# A helical minibinder for a Gid4 homolog

The target is the glucose-induced degradation protein 4 homolog from Macrostomum lignano, possibly a single domain of it: MYGFGCLYNCSLPLPMPVKAAHSSSITLLYNGSKFKGTQKSKGSSYDVEVTILNANLESHRLCGQLSLQGPSMDLAMTTYFEGELVGQRHSFLTRKWDVDDEVDRRHWSKFPAFAEHLQSAFEADTLDYAALEDSDFVFMRWKERFSISNCSASNVSFAGFYYICFQKSTGHIDGYYYHRGSEMFQTLSLNHVSLRSSGIYEPM

The starting binder has 72 residues: MTKKEKKEAEKILNAGQKKRRKIYKKDGKLTQKDWDKITDEAAEKVKKDGTDEQLEYVADQFHQLFRDGIYQ

Predicted starting complex, target first:
């Protein structure tokens, strides 16, 4: 019945989950990682740079800086933001920051990648977290806190935040800025800044 | 924030916007130095006589004006 040493196949590596341990959903969300692109509102287009300052993906949190360069190049603003990843700790329902569920529905639905989560996203006990963890897309909210470039207001928290869809395989970020008093659907589009000049965009 | 507190904060915000428009009319543009001066002065007025909630309101409203392109 019992084989000599064969139950503990020591000469072979353990079968490893091909995708779970080594697919690393976080390779482009690391401390110091930079993303560049644009934010568009109805009348303006801003150059944007985001720097991830700290990423603690085990706690479903990150923080960073967001710099907006005005269209005239004479004005710029840098803000600090705190991010939360949608998953076991943070559902698609925001339920804070003066946001109701209809606002959440309208903004999340703008992302094509959200379509597979649509039926379950707004029922807290039906969200399939395994499907979300396996997805190439990570959903986040980036809450603006304060201006780094204006010390007089360092103790205040801004009211707006971004709905974010991050694609792990490409490093591409799509987003929508929300503020109750602002233009609806201000869009954000960013790409990871690669150290290699030819590799700004990962192969699709 | 009370109605009175909000009205007080909006007076400070509107004074800053008046300064912004005056500079733009005179110079044809608004520099970073101009913007920072306007927003810092507004924040200092609120810090002197106002509440933390009023400061958040004023700072947030100027931020939204920047984001909406209403800083020219």
């Amino acid at each position: 019945m019992y084989g000599f040493g064969c139950l503990y196949n020591c000469s072979l590596p353990l079968p490893m989950p091909v995708k779970a341990a080594h697919s690393s959903s976080i390779t482009l969300l690391y401390n110091g990682s930079k993303f560049k692109g644009t934010q568009k509102s109805k009348g303006s287009s801003y150059d944007v740079e985001v720097t991830i300052l700290n990423a603690n993906l085990e706690s479903h949190r990150l923080c960073g800086q967001l710099s907006l360069q005005g269209p005239s190049m004479d004005l710029a603003m840098t803000t600090y933001f705190e991010g939360e990843l949608v998953g076991q700790r943070h559902s698609f329902l925001t339920r804070k920051w003066d946001v109701d569920d209809e606002v959440d529905r309208r903004h999340w639905s703008k992302f094509p990648a959200f379509a597979e989560h649509l039926q379950s996203a707004f029922e807290a006990d039906t969200l399939d977290y395994a499907a979300l963890e396996d997805s190439d897309f990570v959903f986040m909210r980036w809450k603006e806190r304060f201006s780094i470039s204006n010390c007089s207001a360092s103790n205040v928290s801004f009211a707006g935040f971004y709905y974010i869809c991050f694609q792990k395989s490409t490093g591409h970020i799509d987003g929508y800025y929300y503020h109750r008093g602002s233009e609806m659907f201000q869009t954000l589009s960013l790409n990871h800044v690669s150290l290699r000049s030819s590799g700004i965009y990962e192969p699709m | 924030m009370t109605k009175k507190e909000k009205k007080e904060a909006e007076k400070i915000l509107n004074a800053g916007q008046k300064k912004r428009r005056k500079i733009y009319k005179k110079d044809g543009k608004l520099t970073q130095k101009d913007w920072d001066k306007i927003t810092d002065e507004a924040a200092e007025k609120v810090k002197k006589d106002g509440t933390d909630e009023q400061l958040e309101y004023v700072a947030d409203q100027f931020h939204q004006l920047f984001r909406d392109g209403i800083y020219q």

The site combines strand residues of the target, including Y46, L68, M77, E144 and Y177, with loops around L75, S152 and H179. The binder meets it mainly through its second and third helices. Every structure and outcome here is a prediction, and none rests on a binding measurement. Each mutant is compared with the parent, meaning the best design so far.

## The end of helix 3

We begin with Q to L at position 64. This glutamine hydrogen-bonds to the target's Y177 and S182 and rests against Y177 and H179. The mutant is predicted to bind far worse, and it cannot be reliably placed on the target. Leucine is similar in size but has no amide, so the lost hydrogen bonds are a likely cause.

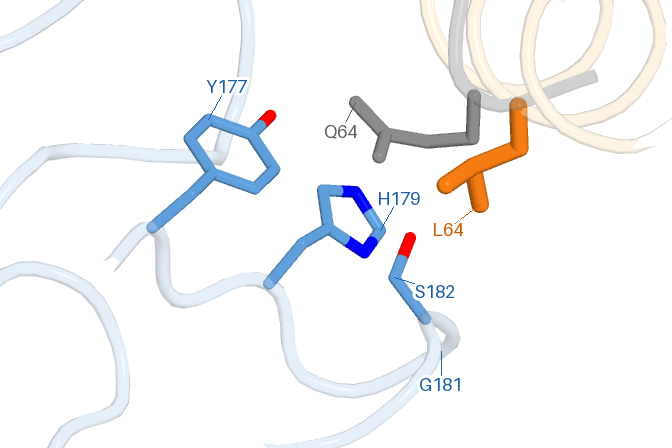
Q to L at position 64, overlaid on the parent's pose near target Y177, H179 and S182, with the old side chain gray, the new one orange and target residues blue. Only one of the repeated predictions is pictured each time, with dashes for its possible hydrogen bonds; only those that persist from model to model count as bonds in the text.

The next mutation is F to R at position 66. The phenylalanine lies against the target's Y46, L68, L75, A76 and M77, and its backbone bonds to Y46. This mutant comes out far behind in the prediction. The binder shifts, and arginine retains only the M77 contact while bonding to the backbone of A76. A charged, flexible chain probably makes a poor substitute for a ring in this largely nonpolar patch.

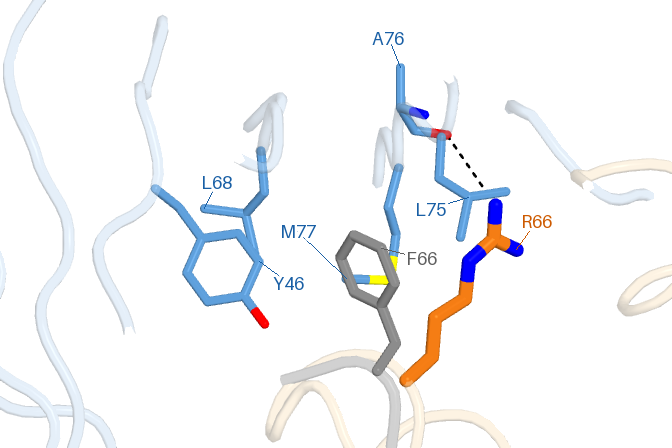
F to R at position 66, with target Y46, L68, L75, A76 and M77.

Now consider R to A at position 67. The arginine forms a salt bridge with target E144, hydrogen-bonds to Q39, Y162 and (through its backbone) Y46, and packs against L68 and Y177. The mutant is expected to be a weaker binder. Alanine makes just a backbone bond to target S41, and the binder's L55 and Q64 each lose a packing contact. A methyl group may leave too much of this space empty.

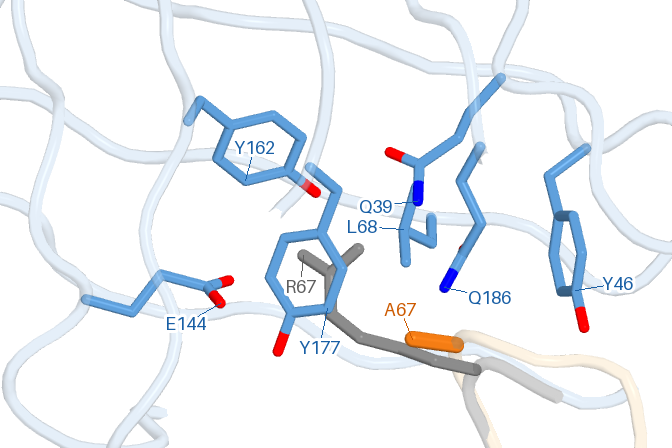
R to A at position 67, among target Q39, Y46, L68, E144, Y162 and Y177.

## The loops around target S152 and P71

Further back along helix 3, the mutation is A to M at position 59, where alanine only grazes the target's A153, V156 and F158. The prediction puts this mutant ahead. Methionine packs against S152, A153 and V156, and the binder's Y71 gains a contact with target P71. The longer, flexible side chain plausibly fills a gap beside the loop. This mutant becomes the parent, and M59 is carried forward.

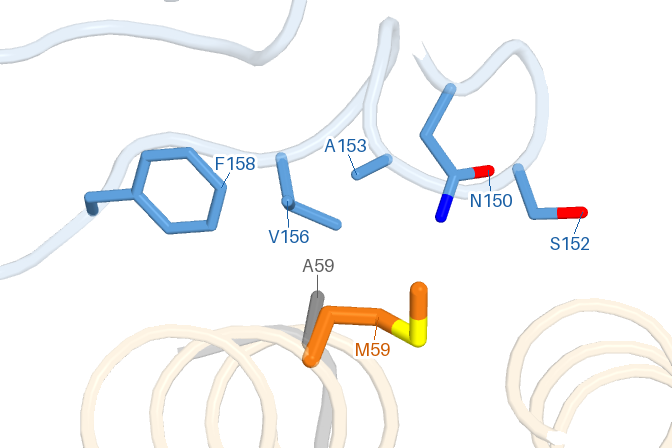
A to M at position 59, beside target S152, A153, V156 and F158.

In the loop after helix 3, Y to Q at position 71 replaces a ring that sits against the target's P71 and L75. A much weaker binder is expected. Glutamine merely brushes S72, and the binder's M59 loses its contact with S152, although helix 2 picks up some contacts. Aromatic rings pack well against proline and leucine, which a polar amide probably cannot match.

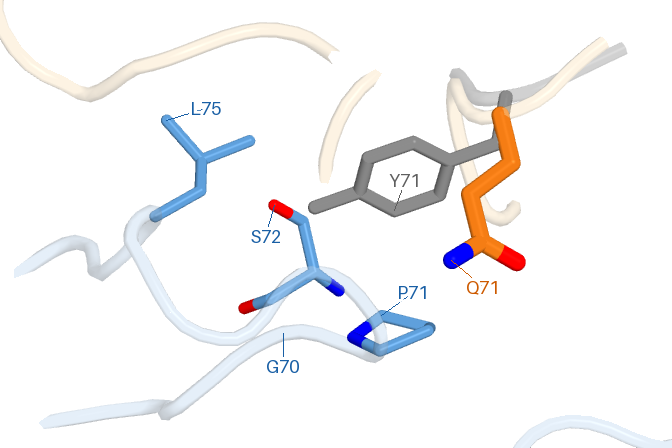
Y to Q at position 71, near target P71, S72 and L75.

One mutant pairs A to L at position 43 with D to S at position 68. The alanine, in helix 2, is in slight contact with target S152, while the aspartate, in helix 3, hydrogen-bonds to target Q186. Together they are predicted to bind far worse, and no dependable pose emerges. One adds bulk and the other removes a charge, but this mutant cannot separate their effects.

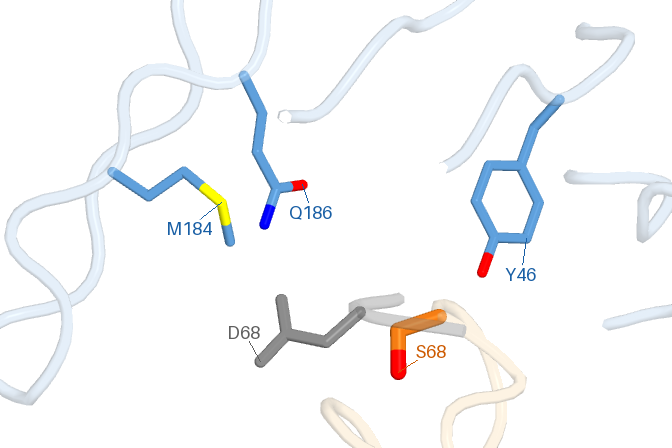
D to S at position 68, overlaid on the parent's pose near target Y46, M184 and Q186.

The mutation D to N at position 40 alters a helix 2 residue that hydrogen-bonds to target S152. In the prediction it falls far behind the parent. Asparagine still touches S152 but no longer bonds to it. Since the two side chains have nearly the same shape, the charged carboxylate may be the better partner here.

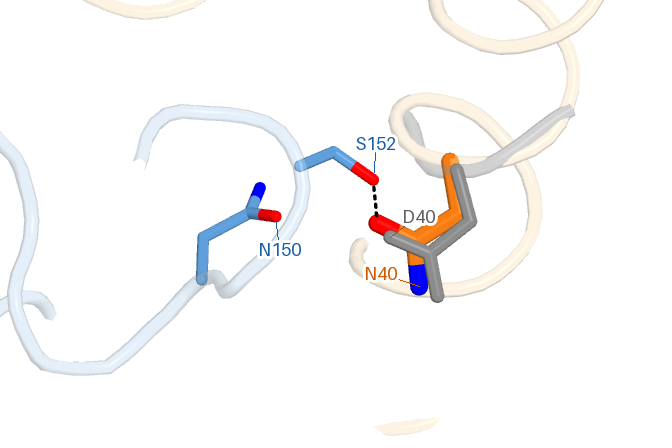
D to N at position 40, with target N150 and S152.

Next, A to L at position 43 is made alone, again at the edge of target S152. This mutant is expected to be a much weaker binder. Leucine does pack against S152, but the binder's T39 loses its bond to N150, and M59 trades S152 for F158. The extra bulk seems to disturb its neighbors and could suffice to explain the earlier double mutant.

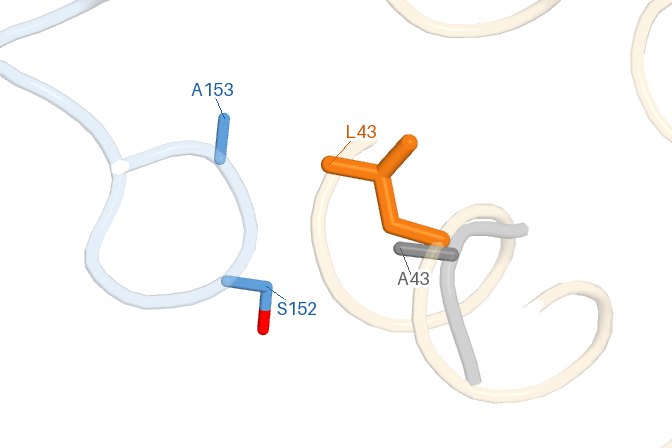
A to L at position 43, against target S152 and A153.

## The strands and their flanking loops

With F to W at position 66, a larger ring replaces the one lying among target Y46, L68, L75, A76 and M77. Predicted binding is far worse. Tryptophan keeps all these partners, while the binder's Q32 loses its packing on L75 and T31 gains contact with D74. These small changes hardly explain the drop, though the patch may fit phenylalanine too closely to accept more.

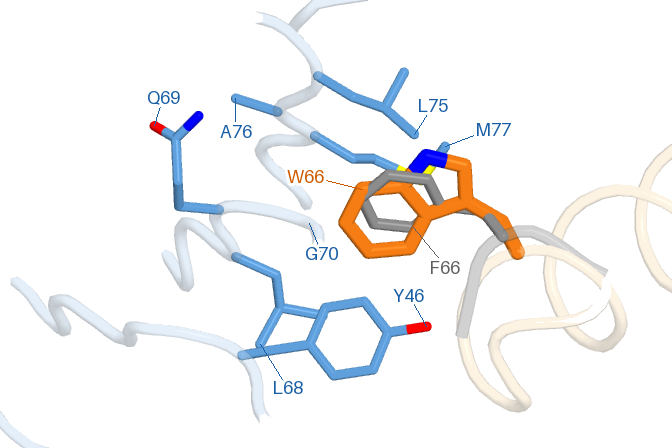
F to W at position 66, surrounded by target Y46, L68, L75, A76 and M77.

Another mutant combines K to E at position 29 and T to V at position 39. The lysine, in a binder loop, lightly touches target D74, and the threonine hydrogen-bonds to target N150. The pair comes out far behind in the prediction, without a trustworthy pose. Glutamate could repel D74, and valine lacks threonine's hydroxyl, so either or both may be responsible.

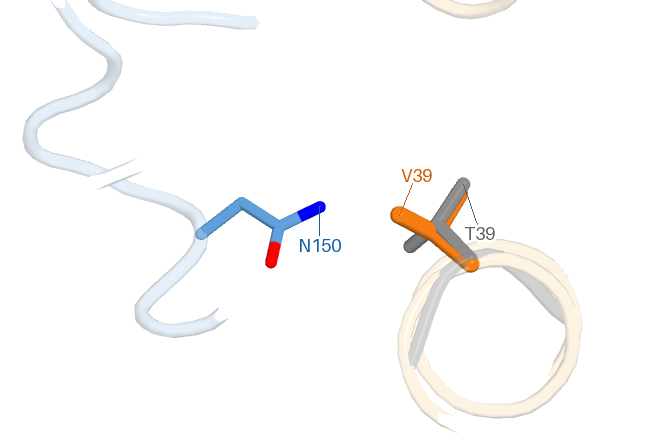
T to V at position 39, overlaid on the parent's pose beside target N150.

In helix 3, H to L at position 63 replaces a histidine that bonds to target E144 and packs against it and F158. The mutant is predicted to bind much worse. Leucine reaches M77, T79 and F158 but offers E144 no partner, and the binder's D40 and M59 lose contacts with the S152 loop. Nonpolar packing apparently does not make up for these losses.

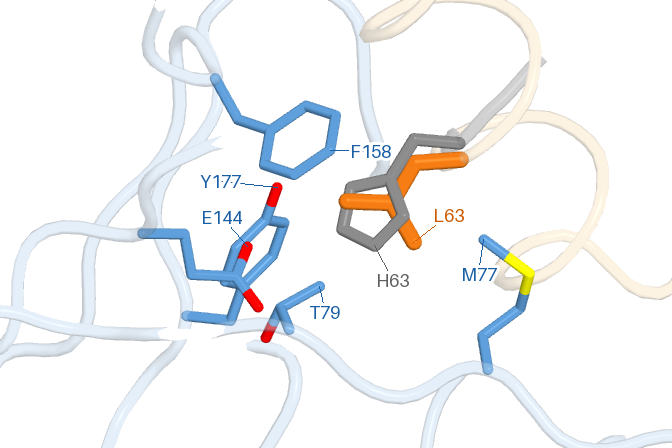
H to L at position 63, with target M77, T79, E144 and F158.

The loop before helix 2 receives L to Y at position 30, where leucine only skims the target's D74 and L75. A weaker binder is expected. Tyrosine packs against L75, so the contacts give no clear reason for the decline.

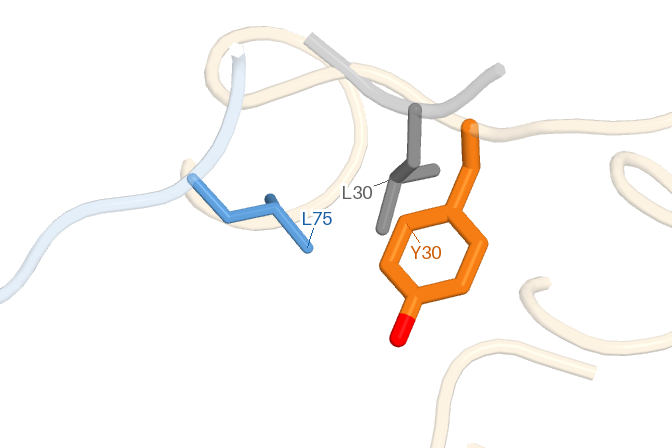
L to Y at position 30, next to target L75.

Just after helix 3, G to S at position 69 changes a residue whose backbone bonds to target Y46. This mutant comes out behind in the prediction. Serine keeps that bond and adds another to Y46, but the binder's F66 loses its packing against Y46 and L68. Glycine may allow a backbone shape that seats the phenylalanine better.

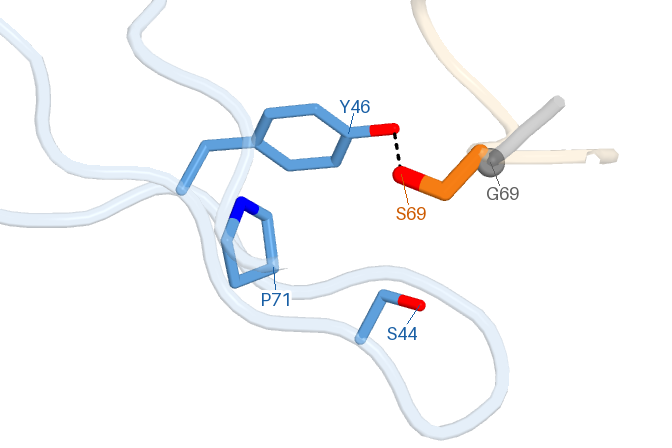
G to S at position 69, near target S44, Y46 and P71.

## Around target E144 and Y177

Consider Q to F at position 32 together with R to G at position 67. The glutamine bonds to the backbone of target D74 and A76 and packs against L75. The arginine has its contacts around target E144, which in this parent include a bond to Q186. The mutant is expected to be a far weaker binder and has no reliable pose. Losing the amide, losing the long side chain or loosening helix 3 with glycine could each contribute.

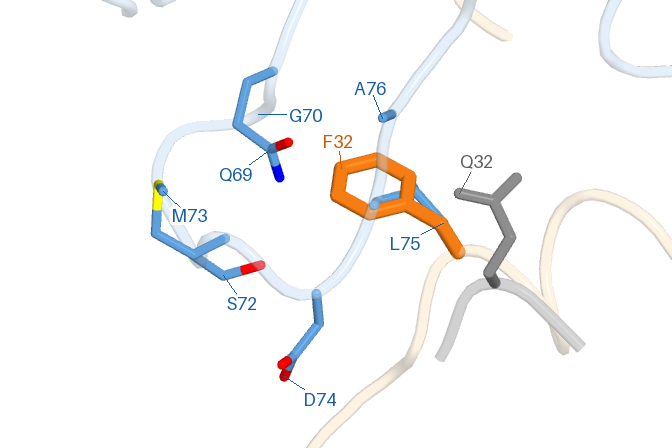
Q to F at position 32, overlaid on the parent's pose near target D74, L75 and A76.

The mutation R to Y at position 67 puts a ring in place of the arginine that pairs with target E144 and lies against L68 and Y177. It is predicted to bind worse. Tyrosine packs against L68, E144, Y177 and Q186 and hydrogen-bonds to E144 and Y162. These contacts do not explain the result, although a rigid ring may fit awkwardly.

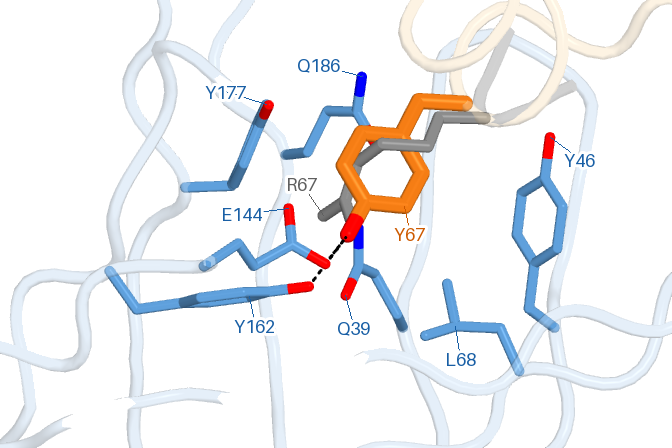
R to Y at position 67, among target L68, E144, Y162, Y177 and Q186.

Now R to L at position 67 is combined with D to S at position 68. Both old residues bond to target Q186, and the arginine also has its salt bridge to E144 and its other contacts. This mutant is expected to be a stronger binder. Leucine packs against Y177 and keeps the backbone bond to Y46, while serine only brushes S44 and Y46. Elsewhere, the binder's K47, D52 and L55 gain contacts with target S152, N155 and A153, respectively, while M59 and Q64 each lose a packing contact.

Removing two charges may lower the cost of shedding water from this region, but neither mutation can be credited alone. Both are carried forward.

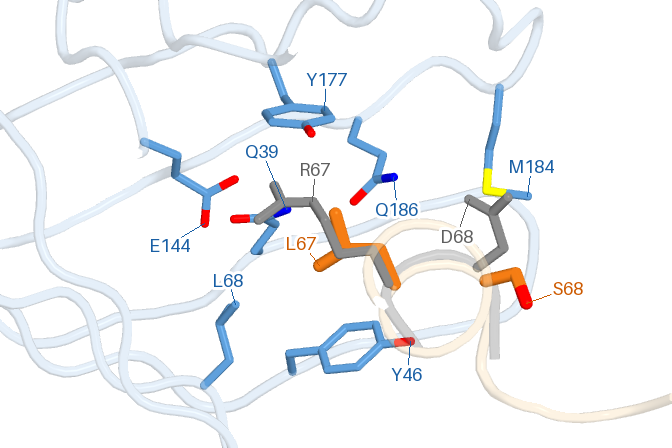
R to L at position 67 and D to S at position 68, with target Y46, E144, Y177 and Q186.

## The complete interface

The best design carries M59, L67 and S68: MTKKEKKEAEKILNAGQKKRRKIYKKDGKLTQKDWDKITDEAAEKVKKDGTDEQLEYVMDQFHQLFLSGIYQ

It is predicted to bind far better than the starting design, and its interface is modelled with confidence.

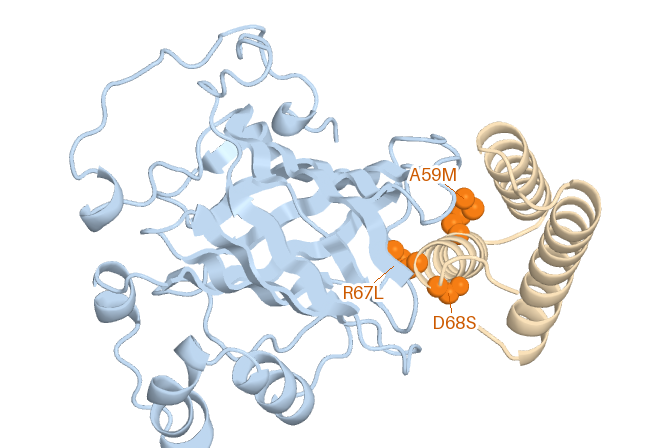
The final complex, with the target pale blue, the binder pale orange and the side chains that differ from the start as orange spheres.

Against this target, the predictions favor phenylalanine at binder position 66, in the patch formed by target Y46, L68, L75 and M77, over either arginine or tryptophan. Beside it they favor polar side chains, with H63 facing target E144 and Q64 facing target Y177. Binder Q32 and D60 also hydrogen-bond to the target in both the starting and final designs, though neither is tested alone.

Toward the target's S152 loop, the predictions prefer aspartate at binder position 40, a small residue at 43 and methionine at 59, although none is a prominent contact in the final model. At the binder's tail they prefer G69 and Y71. Leucine at 67 with serine at 68 is favored over the original charged pair, so the salt bridge to E144 appears dispensable in that combination.

The predictions argue against leucine at binder positions 43, 63 and 64, tyrosine at 30, and alanine or tyrosine at 67. Above all, they discourage adding a local contact at the expense of the neighbors' fit.